Q: The target is the assimilatory nitrite reductase (NAD(P)H) small subunit from unclassified Candidatus Hydrogenedentes.

Target sequence: MQGKMIKAAKVSDFENRCVRSVRILGRHVAIIKNPDGSFRAMEGGCKHQNADLTTGKVSNGIVTCSWHGWQYDIESGACVQGGSASLRPYACRVEGDDILISLQPVDPDASSSSFVPFE

Starting minibinder: SRLRRRVRRILRRHGFDPDEYADYFMEYLYRESYKYFRRGDVRGFYEEIEQYRDEELRRLLIELAEVFFEELERRFRRQ

Predicted complex (target, then binder):
Amino acid sequence: MQGKMIKAAKVSDFENRCVRSVRILGRHVAIIKNPDGSFRAMEGGCKHQNADLTTGKVSNGIVTCSWHGWQYDIESGACVQGGSASLRPYACRVEGDDILISLQPVDPDASSSSFVPFE
Amino acid sequence: SRLRRRVRRILRRHGFDPDEYADYFMEYLYRESYKYFRRGDVRGFYEEIEQYRDEELRRLLIELAEVFFEELERRFRRQ
């Protein structure tokens, strides 16, 4: 269980953008519209000093933090330049026009197929 | 502590498991309420809370903020 889910954004907010940043209890959270129209959410604050990564440059699936150049793989959240801490996912689902996310990041195990084998 | 117990009761009343969320909200509210209180800008914290789209979260944060500012006023006016 992901715990409490809260309304963070609207699907209609992504008509002309594929990424938006929201603030949840002092943390930046990136909400991303995938090419297929589905949504996902992940930590949007740089692990260095919590800069908003959505203001950074993206090239070949890598975001570069605008403050000190730490780099992250957008798909996996892995920090590929700078530090060792990765951007964790948030649980994310759509109900009508509402995009809901978990209140805290989730472990990339049972909620993410890329890090936990299916049992 | 008395404040932590009060926070846990409020979380429970709003449907948040205190064992899961109390530390998270305590840490956030200690830091943010003190920051705004020190500046004399308590209204600014409530304005930030009003930006949340989720009504349930807004109601919870408003009640928690009231508790934290009450405690800060008591602590810094005890003399």

All structures and effects on binding here are a model's predictions, presumably reasonable but not measured.

The first trial changes binder tyrosine 21 to tryptophan and tyrosine 24 to leucine. What happens?

A: Tyr21 touches target Lys4, Tyr24 touches target Leu25, and both meet target Leu103 and Gln104. The variant ranks about the same, so the start remains the template, the design the next mutations are made on. Much of the packing survives, which may offset losing the tyrosines' hydrogen bonds to the target backbone.

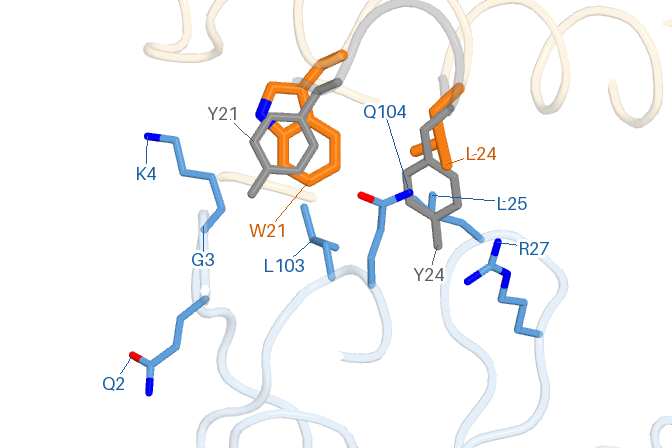
Tyrosine 21 to tryptophan and tyrosine 24 to leucine near target Lys4, Leu25 and Leu103, with old side chains gray, new ones orange and target residues blue. Here and below, any dashes link polar atoms that lie close in one sampled model; the text counts only contacts that most of the models share.

Q: What about histidine 14 to tyrosine with tyrosine 21 to aspartate?

A: His14 grazes target Lys4, while Tyr21 bonds to that residue's backbone. This pair ranks better and becomes the template. Tyr14 still only grazes, whereas Asp21 rests on target Leu103 and hydrogen-bonds to Gln104. A short hydrogen-bond acceptor may suit that glutamine, though neither mutation is tested alone.

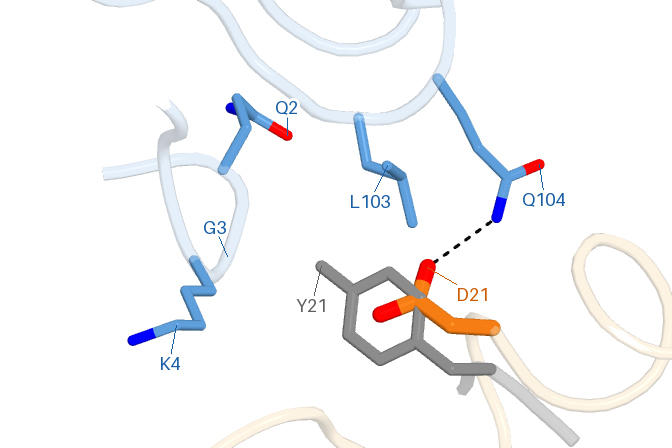
Tyrosine 21 to aspartate, beside target Lys4, Leu103 and Gln104.

Q: And tyrosine 24 to methionine with leucine 57 to tryptophan?

A: Tyr24 lies against target Leu25, Arg27, Leu103 and Gln104, and Leu57 against target Ile6. The result ranks worse. Met24 keeps the same partners and Trp57 reaches more, but binder Tyr52 loses its hold on target Ile24 and Leu25. The bulky indole may crowd the neighbouring binder loop.

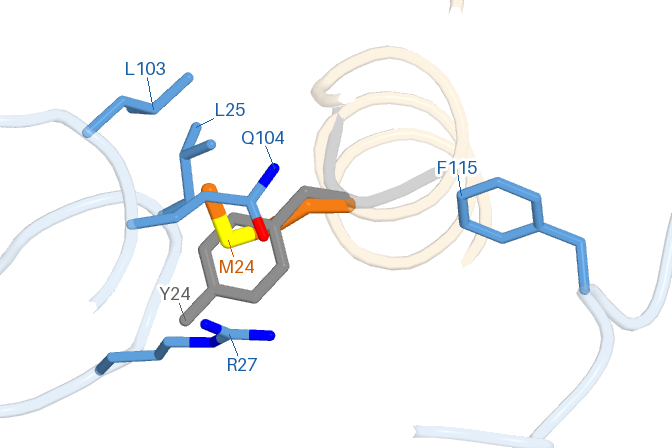
Tyrosine 24 to methionine near target Leu25 and Leu103, with the old binder overlaid on the new pose.

Q: How do glutamate 20 to aspartate and leucine 57 to threonine fare?

A: Glu20 makes a backbone hydrogen bond with target Gln104, and Leu57 contacts target Ile6. The design ranks far worse, with no reliable placement on the target. A small polar threonine might weaken hydrophobic packing, but there are no contacts to confirm that.

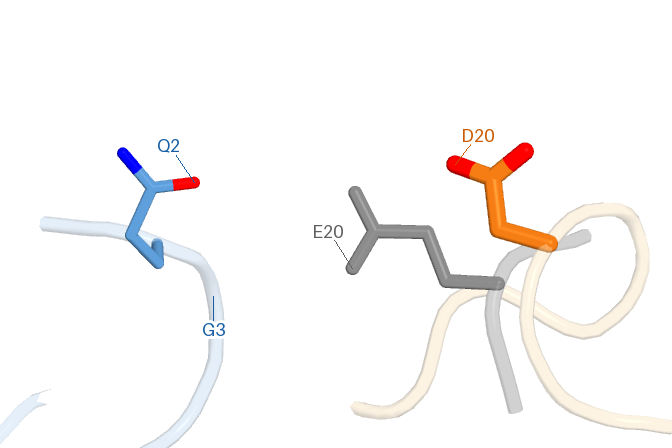
Glutamate 20 to aspartate near target Gln2 and Gly3, with the variant overlaid on the earlier pose.

Q: What comes of tyrosine 52 to phenylalanine and arginine 53 to glutamine?

A: Tyr52 sits on target Ile24 and hydrogen-bonds to the Leu25 backbone. Arg53 touches target Ala9 and pairs with Asp13, close to the like-charged Lys10. This variant ranks far worse, and its position is uncertain. Removing the tyrosine hydroxyl could cost the backbone bond, though glutamine's lack of charge may also matter.

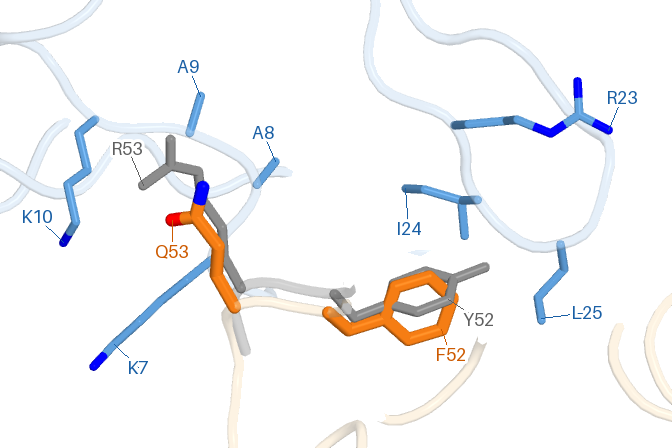
Tyrosine 52 to phenylalanine and arginine 53 to glutamine, near target Lys10, Ile24 and Leu25.

Q: Suppose we change tyrosine 24 to leucine and arginine 53 to glutamate?

A: Tyr24 covers the patch around target Leu25 and Leu103, and Arg53 lies near target Lys10 and Asp13. Together the mutations rank better, and both enter the template. Leu24 keeps the tyrosine's partners, while Glu53 lies along target Lys7 and Ala8 and forms a salt bridge with Lys10. Turning repulsion into attraction plausibly helps, but the credit cannot be divided.

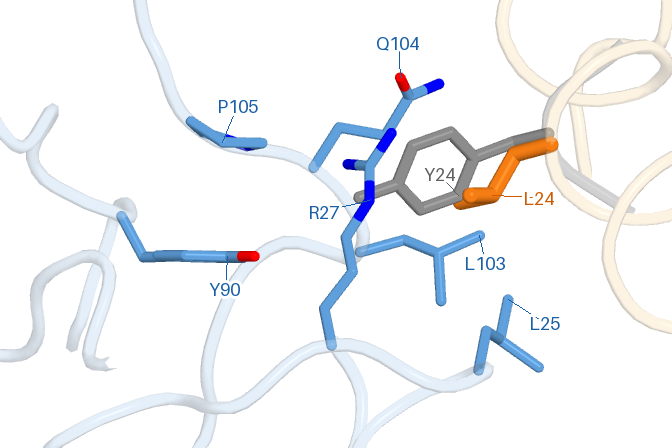
Tyrosine 24 to leucine, among target Leu25, Arg27, Leu103 and Gln104.

Q: What about proline 18 to asparagine and glutamate 20 to alanine?

A: Pro18 has no lasting target contact, and Glu20 has its backbone bond with target Gln104. The ranking is essentially unchanged, and the template stays. Asn18 remains off the target and Ala20 keeps the bond, which suggests the glutamate side chain is dispensable.

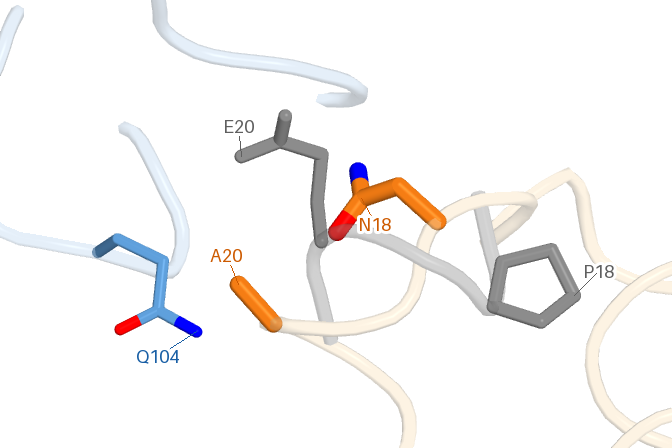
Proline 18 to asparagine and glutamate 20 to alanine, with target Gln104.

Q: And aspartate 23 to asparagine with tyrosine 30 to phenylalanine?

A: Neither original residue steadily touches the target. The variant ranks about level and is not kept. The replacements make no steady contact either, probably explaining why these conservative changes matter little.

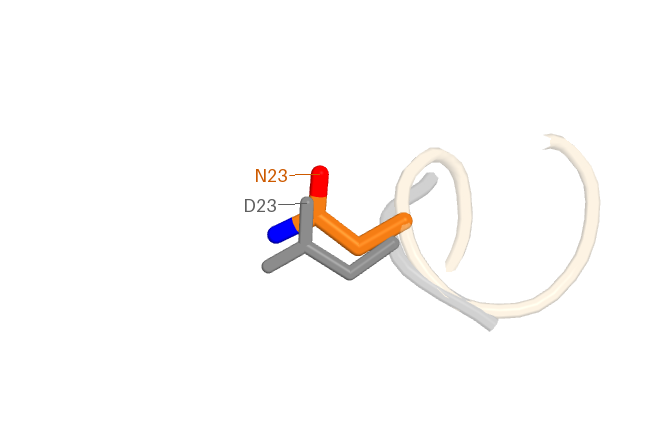
Aspartate 23 to asparagine, with no target residue near enough to draw.

Q: What happens with tyrosine 28 to tryptophan and arginine 31 to aspartate?

A: Tyr28 leans on target Leu25 and Gly26, which Arg31 only brushes. It ranks much like the template, which stays. Trp28 holds target Leu25, Asp31 makes no steady contact, and binder Glu32 gains a salt bridge with target Arg23. Another large aromatic seems acceptable at 28.

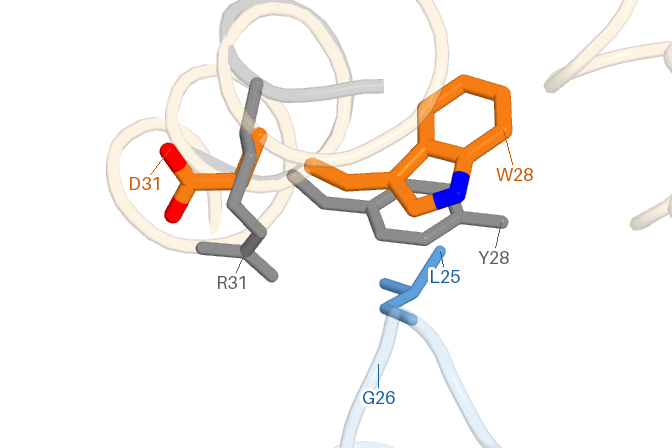
Tyrosine 28 to tryptophan and arginine 31 to aspartate, by target Leu25 and Gly26.

Q: How about tyrosine 14 to tryptophan with tyrosine 28 to valine?

A: Tyr14 skims target Lys4, and Tyr28 covers target Leu25 and Gly26. This combination ranks far worse. Trp14 stays marginal, Val28 reaches only target Leu25, and binder Glu53 stops packing against target Lys10. Tryptophan at 28 also gives up the glycine contact, so valine's smaller surface or poor fit in helices is a likelier cause, though Trp14 may contribute.

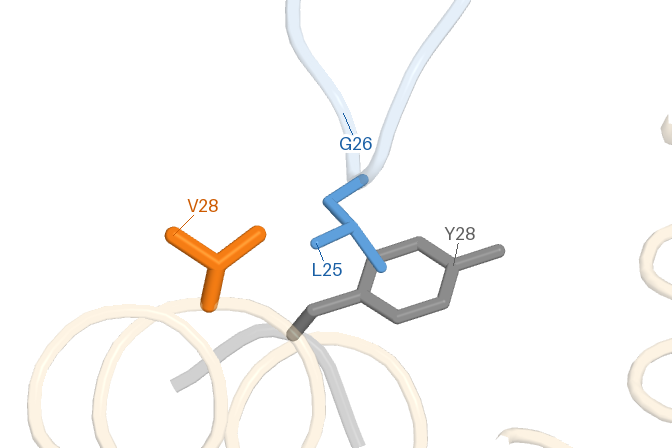
Tyrosine 28 to valine, beside target Leu25 and Gly26.

Q: What of aspartate 54 to glutamate and leucine 57 to valine?

A: Asp54 nestles against target Ile6 and Lys7, hydrogen-bonding to the Lys7 backbone, while Leu57 now hardly reaches target Ile6. The pair ranks far worse and yields no trustworthy complex. An extra methylene could misplace the carboxylate, or valine could unsettle its helix.

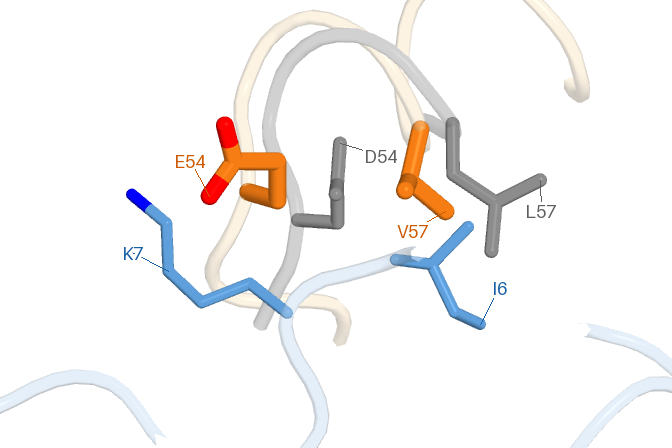
Aspartate 54 to glutamate and leucine 57 to valine near target Ile6 and Lys7, overlaid on the earlier pose.

Q: And phenylalanine 25 to valine with aspartate 54 to leucine?

A: Binder Phe25 spans target Leu25 and Leu103, and Asp54 bonds to the target Lys7 backbone. The outcome ranks far worse. The binder shifts, leaving Val25 scarcely in contact and Leu54 against target Ala8 and Ile24. Losing both a large ring and a hydrogen bond probably loosens two anchors at once.

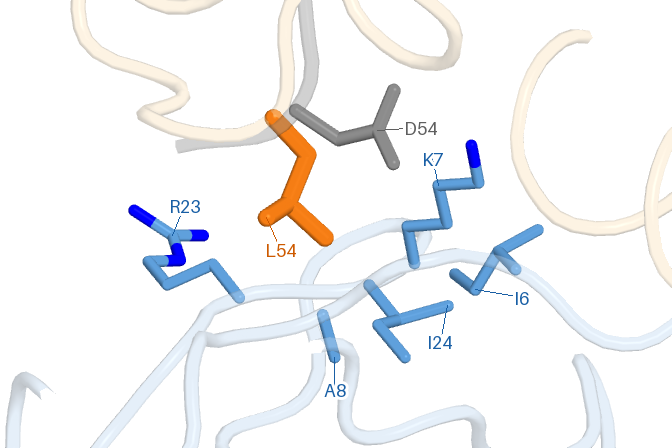
Aspartate 54 to leucine near target Lys7, Ala8 and Ile24, with the old binder overlaid on the new pose.

Q: What follows from methionine 26 to leucine and glutamate 53 to arginine?

A: Met26 has no stable target contact, and Glu53 pairs with target Lys10. The ranking barely moves, so the template stands. Leu26 stays off the target, and Arg53 regains its salt bridge with target Asp13 despite the nearby Lys10. Either charge apparently finds a partner, which cautions against crediting glutamate alone for the earlier gain.

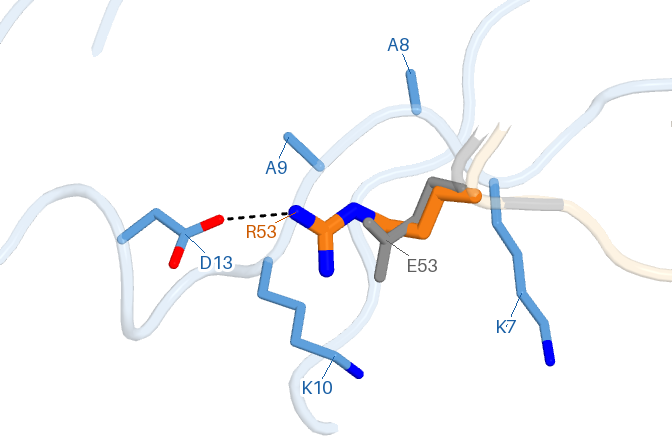
Glutamate 53 to arginine, near target Ala9, Lys10 and Asp13.

Q: How do phenylalanine 16 to alanine and aspartate 21 to glutamate do?

A: Phe16 fits against target Lys4, Ile6 and Leu103, and Asp21 meets target Leu103 and Gln104. They rank far worse. Ala16 loses steady contact, while Glu21 keeps the hydrogen bond but not the packing. Uncovering the hydrophobic surface around target Leu103 is the likely cost, and both mutations could share in it.

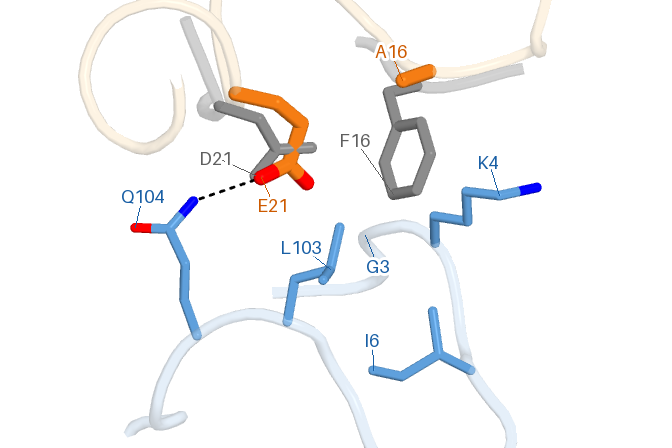
Phenylalanine 16 to alanine and aspartate 21 to glutamate, near target Ile6, Leu103 and Gln104.

Q: What about phenylalanine 25 to leucine with tyrosine 28 to lysine?

A: Both rings press on target Leu25, with Phe25 also reaching target Leu103 and Tyr28 target Gly26. The variant ranks far worse. The new binder leucine misses target Leu103, and Lys28 puts a positive charge near target Arg27. Thinner packing and repulsion may both contribute.

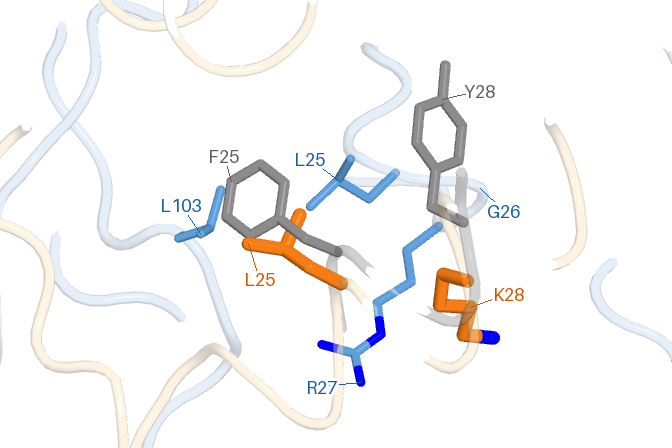
Phenylalanine 25 to leucine and tyrosine 28 to lysine, near target Leu25, Arg27 and Leu103.

Q: And leucine 24 to asparagine with aspartate 54 to tyrosine?

A: Leu24 occupies the patch around target Leu25 and Leu103, and Asp54 sits at target Ile6 and Lys7. This too ranks far worse, without a dependable binding arrangement. Presumably asparagine is too polar for the patch, or tyrosine too bulky beside the strand.

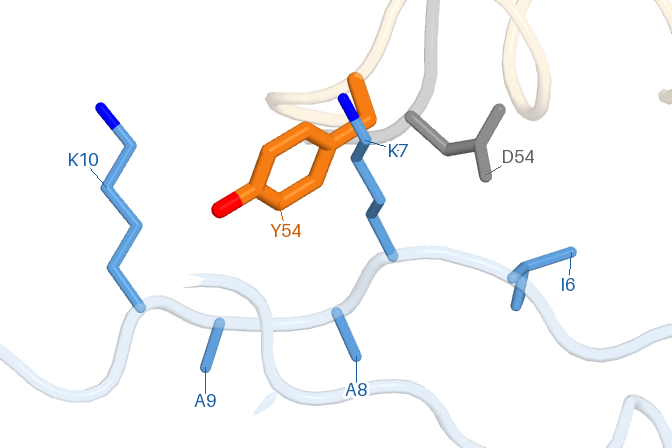
Aspartate 54 to tyrosine, near target Ile6, Lys7 and Ala8.

Q: What happens with tyrosine 52 to isoleucine and aspartate 54 to glutamine?

A: The two hydrogen-bond to the target backbone, at Leu25 and Lys7 respectively. Replacing them ranks far worse. Ile52 makes no steady contact, Gln54 touches target Ile24 instead, and binder Asp21 loses target Leu103 and Gln104. The loop's bonds may therefore help position the whole binder.

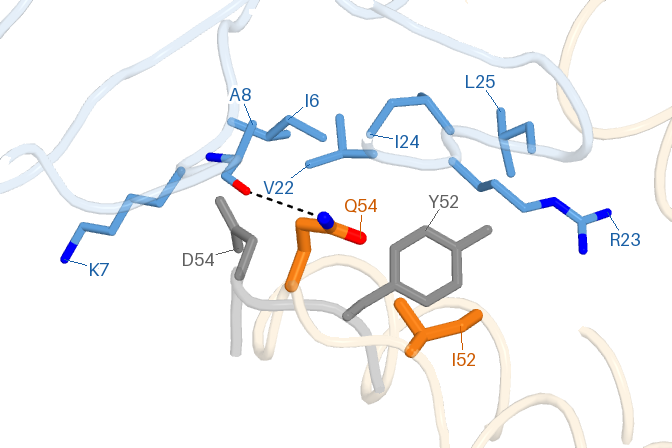
Tyrosine 52 to isoleucine and aspartate 54 to glutamine, near target Lys7, Ile24 and Leu25.

Q: Which design ranks best overall?

A: The sixth trial's template, which ranks better than the start and has a confidently predicted interface. It carries histidine 14 to tyrosine, tyrosine 21 to aspartate, tyrosine 24 to leucine and arginine 53 to glutamate.

Final sequence: SRLRRRVRRILRRYGFDPDEDADLFMEYLYRESYKYFRRGDVRGFYEEIEQYEDEELRRLLIELAEVFFEELERRFRRQ

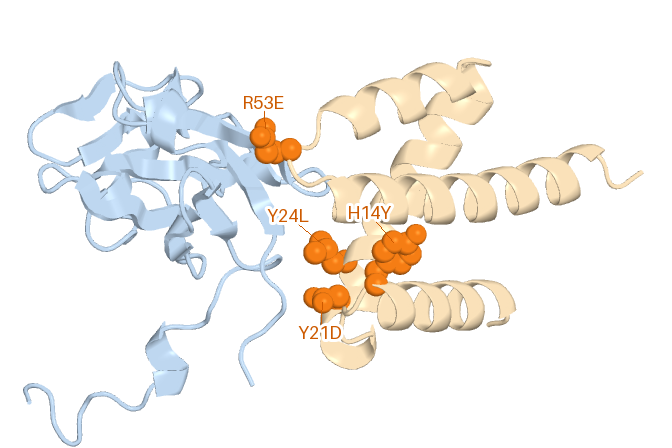
The final complex, with the target pale blue, the binder pale orange and side chains that differ from the start as orange spheres.

Q: What does this target want from a binder?

A: The predictions favor hydrophobic cover over target Ile6, Leu25 and Leu103, supplied by binder Phe16, Leu24, Phe25, Leu61 and a large aromatic at 28. They also favor binder Tyr52 and Asp54 for hydrogen bonds to the target backbone, and Asp21 beside target Gln104. Binder Glu56 pairs with target Lys4, and position 53 accepts glutamate or arginine.

Because the mutations come in pairs, individual blame is tentative. Still, the predictions argue against shrinking the binder's rings at 16, 25 or 28, placing a positive charge near target Arg27, putting asparagine at 24, or replacing Tyr52, Asp54 or Leu57, even with close relatives.